Mutating a minibinder against a YmaF family protein

The target is a YmaF family protein from Bacillales: MRDNHYHDIEYIWWDNRVVAVHKHSFSTQTSVNDGHQHVVQGTTKDTVQGLDQHVHSFEGQTTFDDGHVHYFRGWTGPPIVIPNRGHYHEFAGMTSYNDGHTHSFKGATSILKAPGGVNI

The starting minibinder is: QLFNFSEKQKKKILKSFEKMRGDYINFLKDLDEDEPYIKYFIKKVKEIKSADDLMDLIKDIDEKRENGEFKPKFQSYIMNFKNGLIYILEDAQ

Here is the predicted structure of the unmutated complex.
């Protein structure tokens, strides 16, 4: 049985404004385990309404390092607003258990610019 | 997918988890050692002695989420932590 029954809500606050469904990019290095690390990178899925604020799901495959890859899936944290620039999300998770180990990872997504904000 | 493991698979699950126990503890500590349910999960991770204990922790996380016990800022990270535990089970299937 699915453990989430969220319906996608296209209207999400942004400085008290409606925010369209969107995505973010991400790239971060995993923890070093067994003498190596990978890169966790990709593009999130569309906005998903959380309890108070939206989140994004993500999934993918790490870079090939030390002769193997890992898989990852999860959800970002809630939006972090940067006044006059936009918002981003932090995230943290664990990779799949492959080659006798797992890695942790954490990072931040790309910034989605606020409507009418400064081009950065 | 249903988790139905043989005794051989349960031994593999425990062995794999025991290798990574410290990493699960560190993940939770990096979230917030002072939050009661995170402190509780750290304790539970330290106490796992069987595949059944691991599966019970996964159920406990799901029950606490369903009861609304997690602050919004931690909910996704705890679900991501749960995925980390599930990966151990999936590897044994």
């Amino acid at each position: 049985m699915r453990d989430n029954h969220y319906h996608d809500i296209e209207y999400i606050w942004w400085d008290n404004r409606v925010v369209a469904v969107h995505k973010h990019s991400f790239s971060t290095q995993t923890s070093v385990n067994d003498g190596h690390q990978h890169v966790v990178q990709g593009t999130t899925k569309d906005t998903v309404q959380g309890l108070d604020q939206h989140v994004h799901s993500f999934e993918g495959q790490t870079t090939f390092d030390d002769g193997h890859v890992h898989y990852f899936r999860g959800w970002t944290g809630p939006p972090i607003v940067i006044p006059n620039r936009g918002h981003y999300h932090e995230f943290a998770g664990m990779t799949s258990y492959n080659d006798g180990h797992t890695h942790s990872f954490k990072g931040a997504t790309s910034i989605l610019k606020a409507p009418g904000g400064v081009n950065i | 997918q249903l988790f139905n493991f043989s005794e051989k698979q349960k031994k593999k699950i425990l062995k794999s988890f025991e290798k990574m126990r410290g990493d699960y503890i560190n993940f939770l500590k990096d979230l917030d050692e002072d939050e009661p349910y995170i402190k509780y999960f750290i304790k539970k991770v330290k106490e796992i002695k069987s595949a059944d204990d691991l599966m019970d922790l996964i159920k406990d996380i799901d029950e606490k989420r369903e009861n609304g016990e997690f602050k919004p800022k931690f909910q996704s990270y705890i679900m991501n932590f749960k995925n980390g535990l599930i990966y151990i089970l999936e590897d044994a299937q």

Every structure and change in binding described here is computed, not measured.

The first mutant is Y24H/I88R. In the starting binder, our initial parent sequence, Y24 (helix 1) rests against target M94 and I88 (helix 4) against target Y97. In terms of predicted binding, the pair is a large step backward. No reliable bound structure emerges. Both mutations put more polar groups against hydrophobic side chains, so either could be responsible.

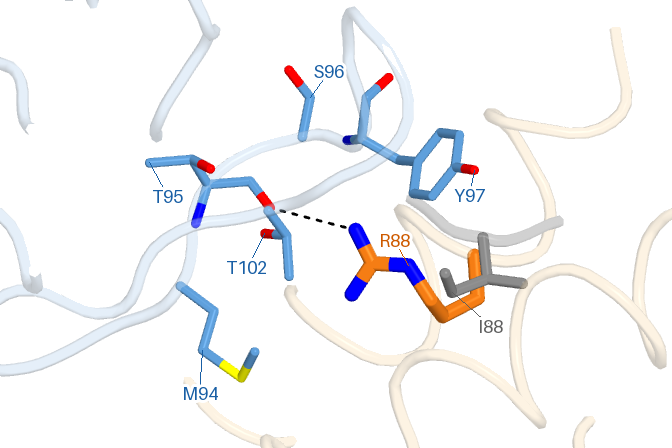
I88R near target M94, Y97 and T102, with the old side chain gray, the new one orange and target residues blue. The close-ups each come from a single predicted structure, whose polar contacts are dashed; only those that persist from model to model count as bonds in the text.

In S16E/K73V, S16 of helix 1 touches and hydrogen-bonds to target Y97, while K73 of helix 4 grazes target P78. With these installed, the binder is predicted to be about equivalent. E16 still touches the tyrosine without the hydrogen bond, suggesting that bond is dispensable, and V73 remains peripheral.

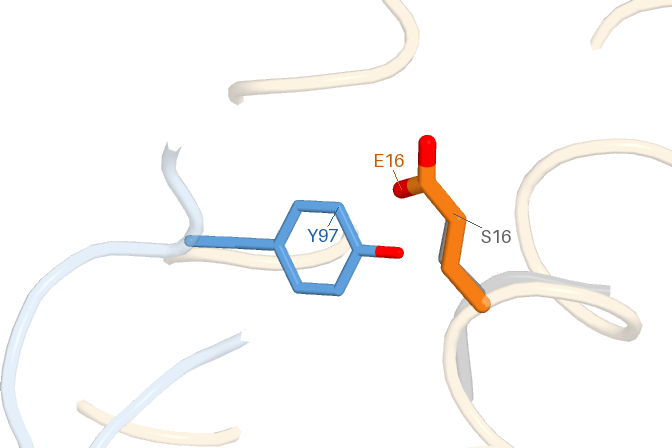
S16E beside target Y97.

K19M/M79V/N80L replaces K19, which hydrogen-bonds to the backbone of target G100; M79, which leans on target W75; and N80, which touches target G74 and hydrogen-bonds to the backbone of target W75 and A92. The mutations severely compromise predicted affinity, leaving no dependable pose. Hydrophobic side chains cannot donate hydrogen bonds to a backbone, a plausible cause, though no single mutation is isolated.

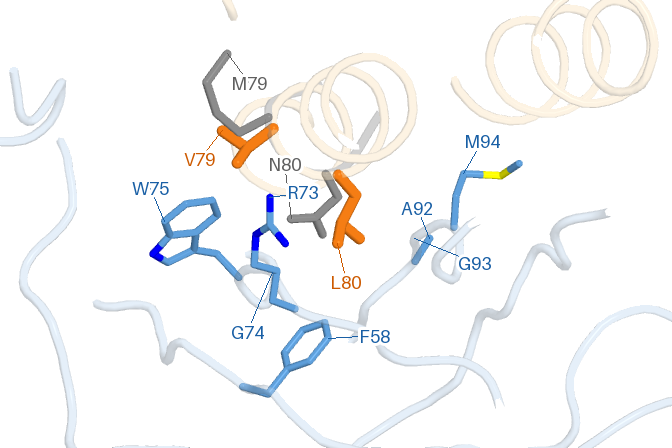
N80L and M79V near target G74, W75 and A92, with the mutant laid onto the parent's pose.

K73A/D91Y changes the peripheral K73 and also D91, which meets target Y97 from the end of helix 4. When it is applied, modelled binding should persist roughly unchanged. A73 still brushes target P78, and Y91 keeps the Y97 contact. The binder's S16 loses its hydrogen bond, again with little apparent cost.

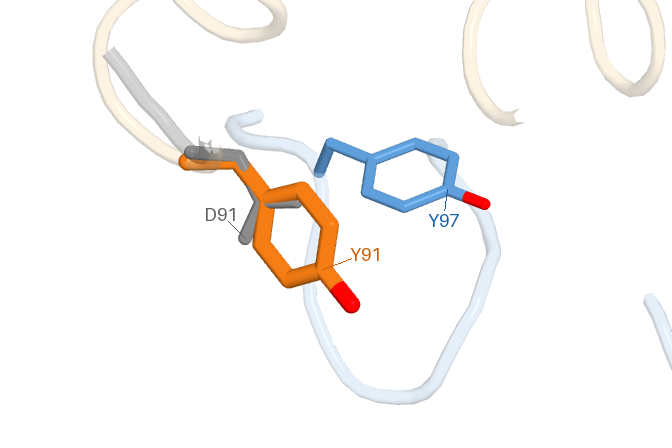
D91Y beside target Y97.

Next comes S16Y/D91M, changing two binder residues that touch target Y97. Binding drops sharply, per the model. Both replacements still reach Y97, but the hydrogen bond from position 16 disappears, as does one between binder D23 and target N33. Since the former was lost harmlessly before, two bulky replacements crowding the same tyrosine are a likelier cause.

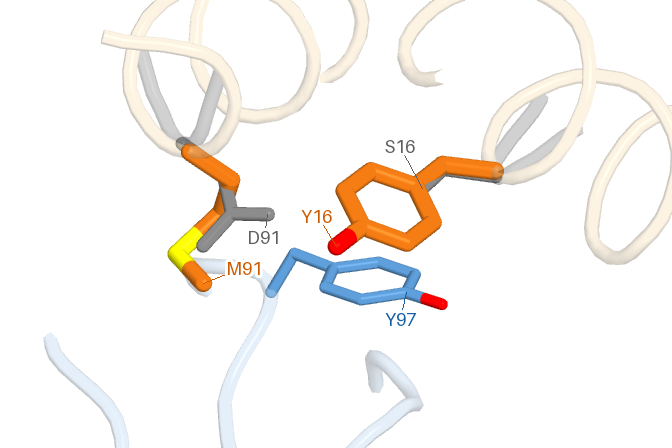
S16Y and D91M around target Y97.

In mutant N83V/Y87E, both original helix 4 residues hydrogen-bond to the backbone of target R73, and Y87 also lies against target R73, T95 and S96. Predicted binding is preserved. V83 touches R73, while E87 forms a salt bridge with it and retains the S96 contact. The new charge pair may offset the lost hydrogen bonds.

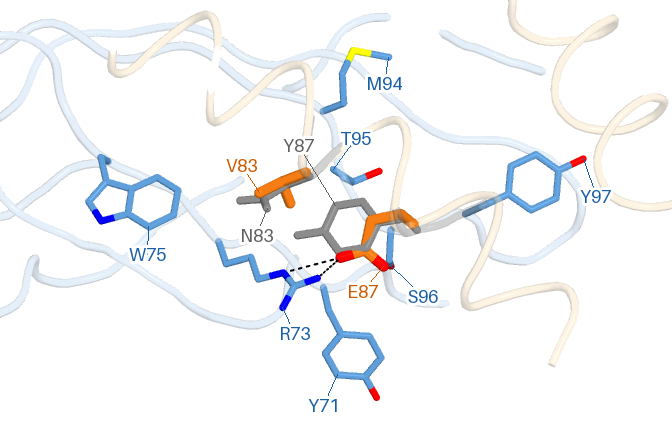
Y87E and N83V near target R73, T95 and S96.

K82R/N83D changes K82, which has no lasting target contact, and N83, with its bond to the target R73 backbone. In predicted binding, this is neither a gain nor a loss. R82 stays unengaged, and D83 trades the backbone bond for a salt bridge to R73. Position 83 appears accommodating.

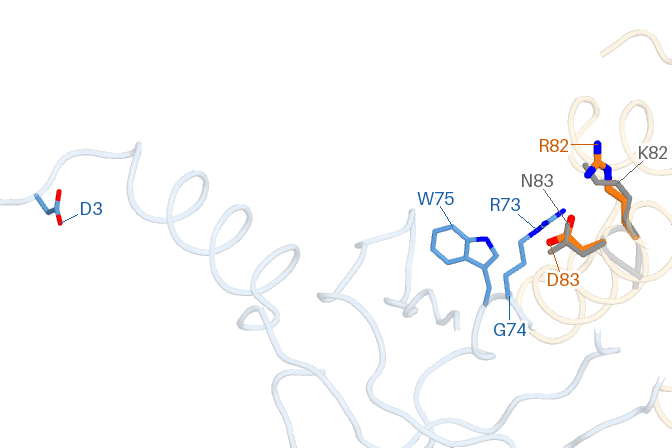
N83D and K82R near target D3, R73 and W75.

R65K/N80S/K82E alters R65 (helix 3) and K82, neither steadily touching the target, along with N80, which contacts target G74, W75 and A92. With these installed, the binder is expected to be far inferior. S80 keeps the backbone hydrogen bonds to W75 and A92 but no longer touches G74. Asparagine may fill this spot better, although the charge reversal at 82 could also matter.

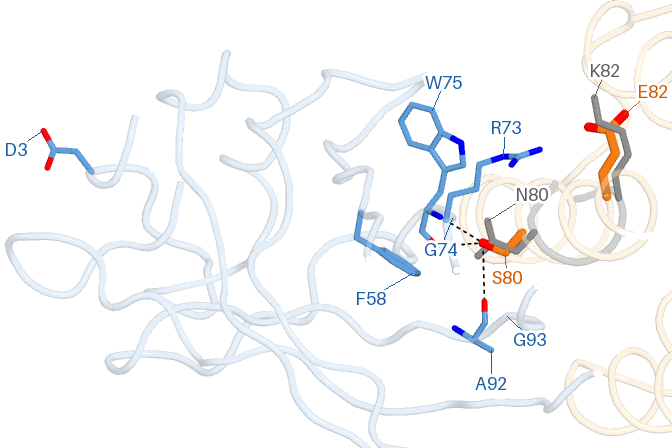
N80S and K82E near target D3, G74, W75 and A92.

S16T/D23M replaces two hydrogen-bonding residues of helix 1: S16, paired with target Y97, and D23, paired with target N33. The mutations boost predicted affinity. T16 simply touches Y97, while M23 stretches across target T102, H103 and S104. Binder Y24 gains a hydrogen bond to Y97, and binder Y87 now touches that ring too. Broader packing probably outweighs the lost polar bonds, though the credit is shared. This mutant becomes the parent sequence.

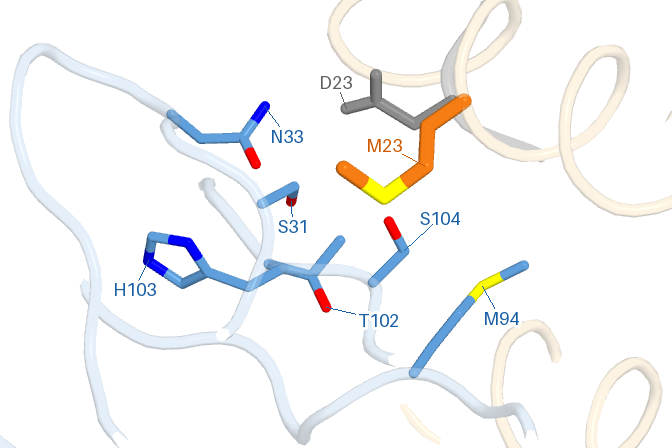
D23M near target N33, T102, H103 and S104.

In F27L/Y77W, F27 of helix 1 covers target A92, G93 and M94, while Y77 of helix 4 lies against target G77, F91 and A92 and hydrogen-bonds to the target E90 backbone. When the pair is applied, modelled binding should weaken. L27 reaches only M94, and W77 keeps its neighbors but loses the hydrogen bond. The original rings seem better matched to this strand.

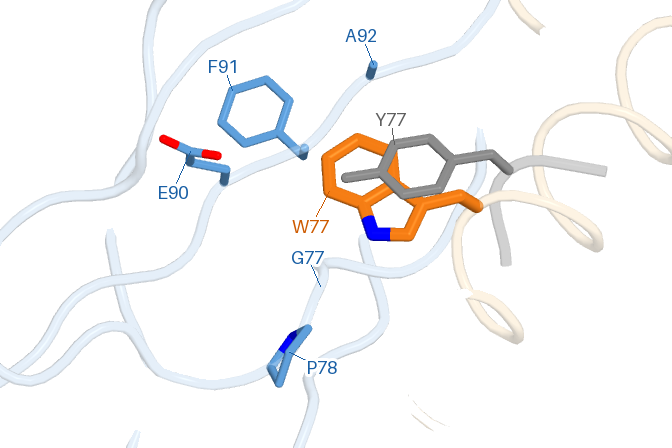
Y77W near target G77, E90, F91 and A92.

Y77R/Y87H replaces that same Y77 together with Y87, which spans target R73 and T95 through Y97. Binding falls steeply, per the model. R77 forms a salt bridge with target E90 but gives up G77 and F91. H87 leaves R73 and bonds to the target M94 backbone instead. The new polar contacts apparently cannot repay what the two tyrosines provided.

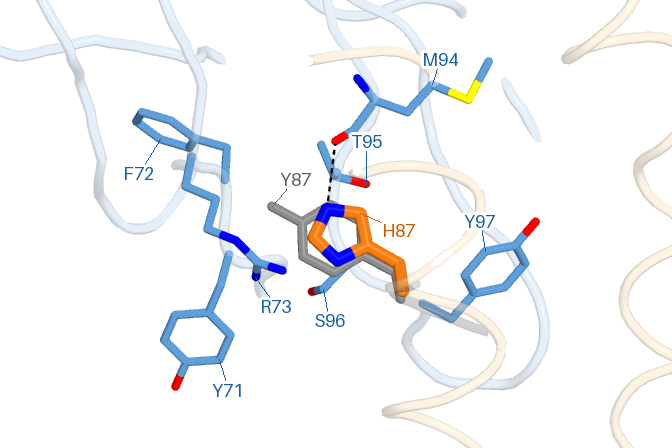
Y87H near target R73 and M94 through Y97.

Mutant F81H/G84R/I88M changes three helix 4 residues: F81 grazes target M94, G84 grazes target M94 and Y97, and I88 rests on Y97. Predicted binding is greatly diminished, with no trustworthy pose. Arginine may not fit where glycine lets the helix approach closely, and histidine may disturb the packing around position 81.

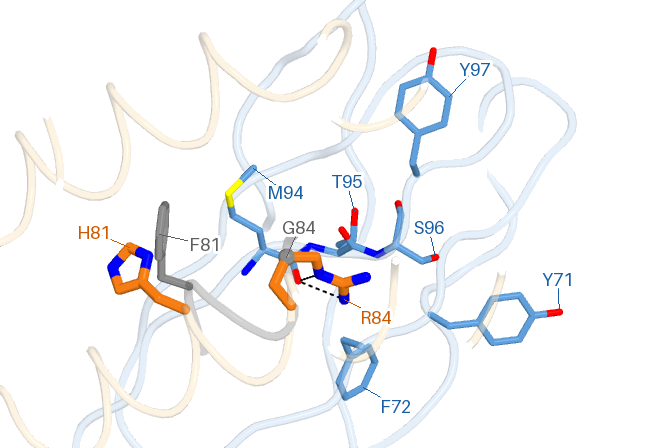
G84R and F81H near target M94 and Y97.

M20E/F70Y/Q75L changes M20 of helix 1, which touches target Y97 and T102, plus F70 (a loop) and Q75 (helix 4), which make no persistent target contact. In predicted binding, it improves on the parent sequence. E20 keeps both contacts and adds a hydrogen bond to target N33, the partner D23 once held. Y70 and L75 remain unengaged, so that bond is the most visible explanation, though indirect effects are possible. All three are carried forward.

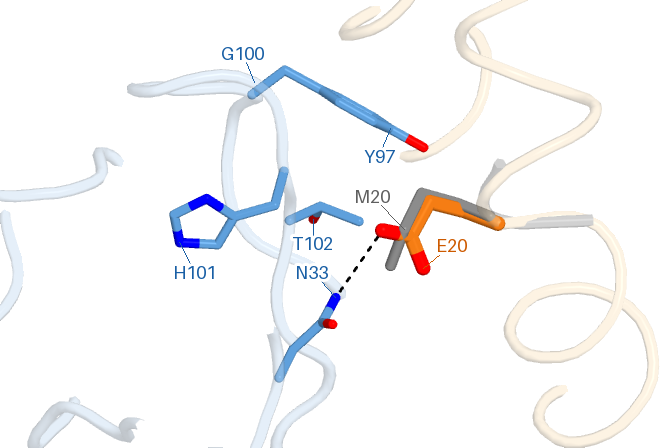
M20E near target N33, Y97 and T102.

M23S/F81I shortens M23, which lies across target T102 to S104, and replaces F81 at the edge of target M94. With these installed, the binder is predicted to be much poorer. S23 only skims M94, and I81 loses touch with the target. The hydrogen bonds from binder E20 to target N33 and binder Y24 to target Y97 also vanish. Losing the methionine's reach probably contributes, as may losing the ring at 81.

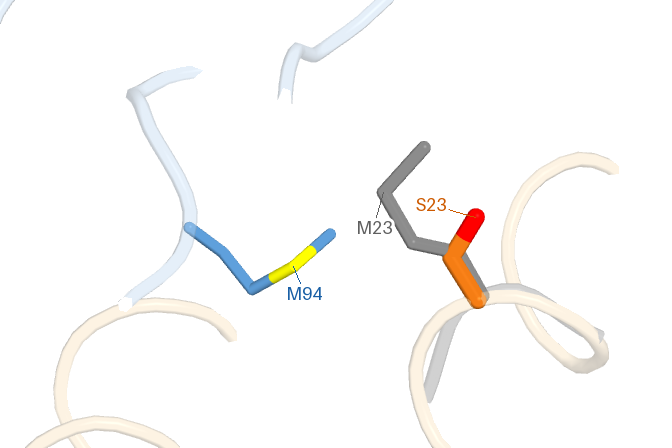
M23S beside target M94, with the parent binder laid onto the new pose.

In E18L/I88V, E18 of helix 1 has no stable target contact, and I88 sits against target Y97. The mutations raise predicted affinity. L18 stays clear of the target and V88 still meets Y97, so the contacts do not explain the gain. Both mutations join the parent sequence.

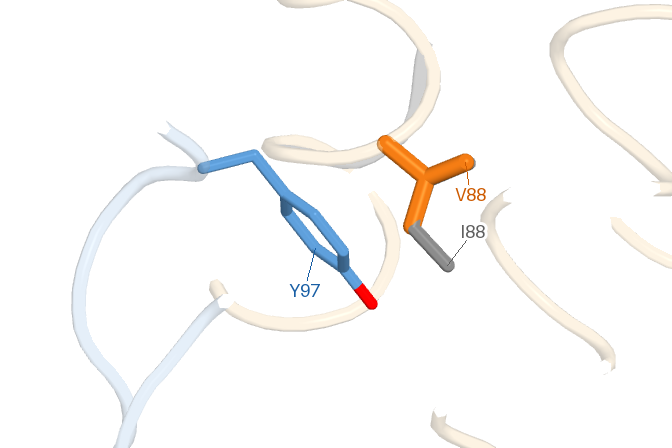
I88V beside target Y97.

S76T/F81V/I86G changes S76, which touches target W75 and hydrogen-bonds to the target T76 backbone, along with F81 and I86, which graze target M94 and R73 respectively. When it is applied, modelled binding should weaken greatly. The threonine keeps the serine's contacts, but binder Y24 and Y87 both lose interactions with target Y97. Glycine may destabilize helix 4, and every mutant lacking F81 has fared badly, hinting at a structural role.

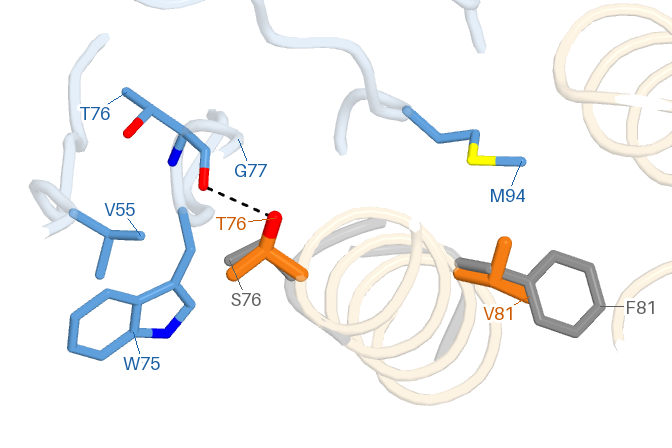
S76T and F81V near target W75, T76 and M94.

Y77V/M79W/V88M replaces Y77 on the target's E90 to A92 strand, M79 against target W75, and V88 against target Y97. Binding drops, per the model. W79 adds a contact with target G74 and M88 still touches Y97, but V77 retains only A92. The lost tyrosine coverage and backbone bond are the likeliest cost.

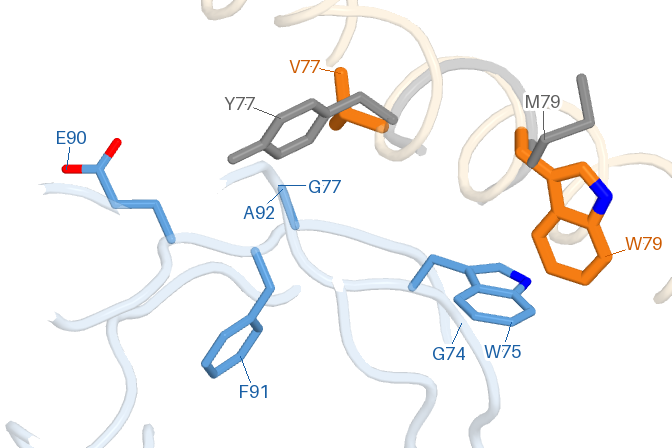
Y77V and M79W near target G74, W75, E90, F91 and A92.

Mutant E20K/Y87K replaces E20, hydrogen-bonded to target N33, and Y87, which bonds to the target R73 backbone and covers M94 through Y97. Predicted binding is drastically diminished, and no convincing pose is found. K87 would bring positive charge near R73, where glutamate was tolerated, and K20 may be unable to reproduce the N33 bond.

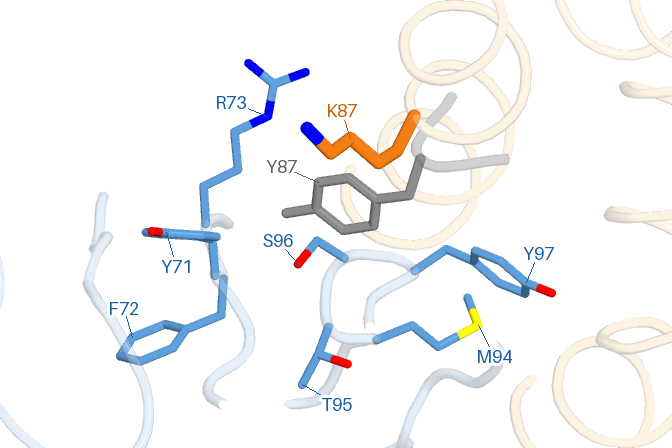
Y87K near target R73 and M94 through Y97.

The best design carries S16T/E18L/M20E/D23M/F70Y/Q75L/I88V and is predicted to bind far better than the start: QLFNFSEKQKKKILKTFLKERGMYINFLKDLDEDEPYIKYFIKKVKEIKSADDLMDLIKDIDEKRENGEYKPKFLSYIMNFKNGLIYVLEDAQ

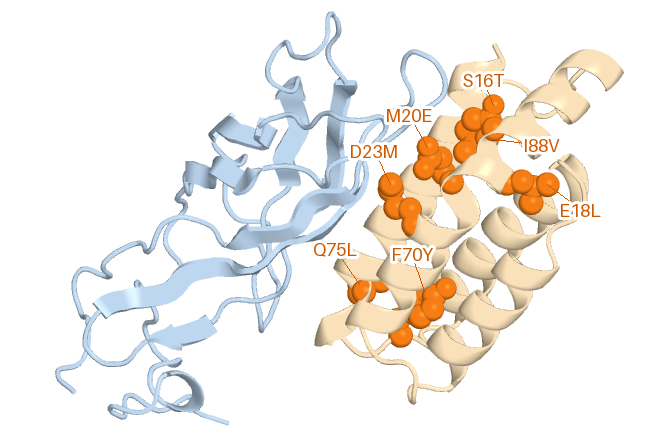
The final complex, with the target pale blue, the binder pale orange and side chains that differ from the start as orange spheres.

The predictions favor a binder that presents helices 1 and 4 to the target's strands and the loop bearing Y97. On helix 1, they favor a small residue at 16 beside target Y97, K19 bonding to the target G100 backbone, glutamate at 20 reaching target N33, a long hydrophobic side chain at 23 over target T102 to S104, and aromatic Y24 and F27 over target M94. On helix 4, they favor S76, Y77 and N80 hydrogen-bonding to the target backbone, M79 against target W75, Y87 spanning target R73 to Y97, and a compact hydrophobic residue at 88. Binder E90 pairs with target R73, and acidic residues at 83 or 87 are tolerated there.

Binder positions 73 and 83 look permissive. Since mutations always came in groups, the warnings are inferences: avoid basic residues at 84, 87 and 88, bulk at both 16 and 91, glycine within helix 4, and replacing Y77, N80 or F81.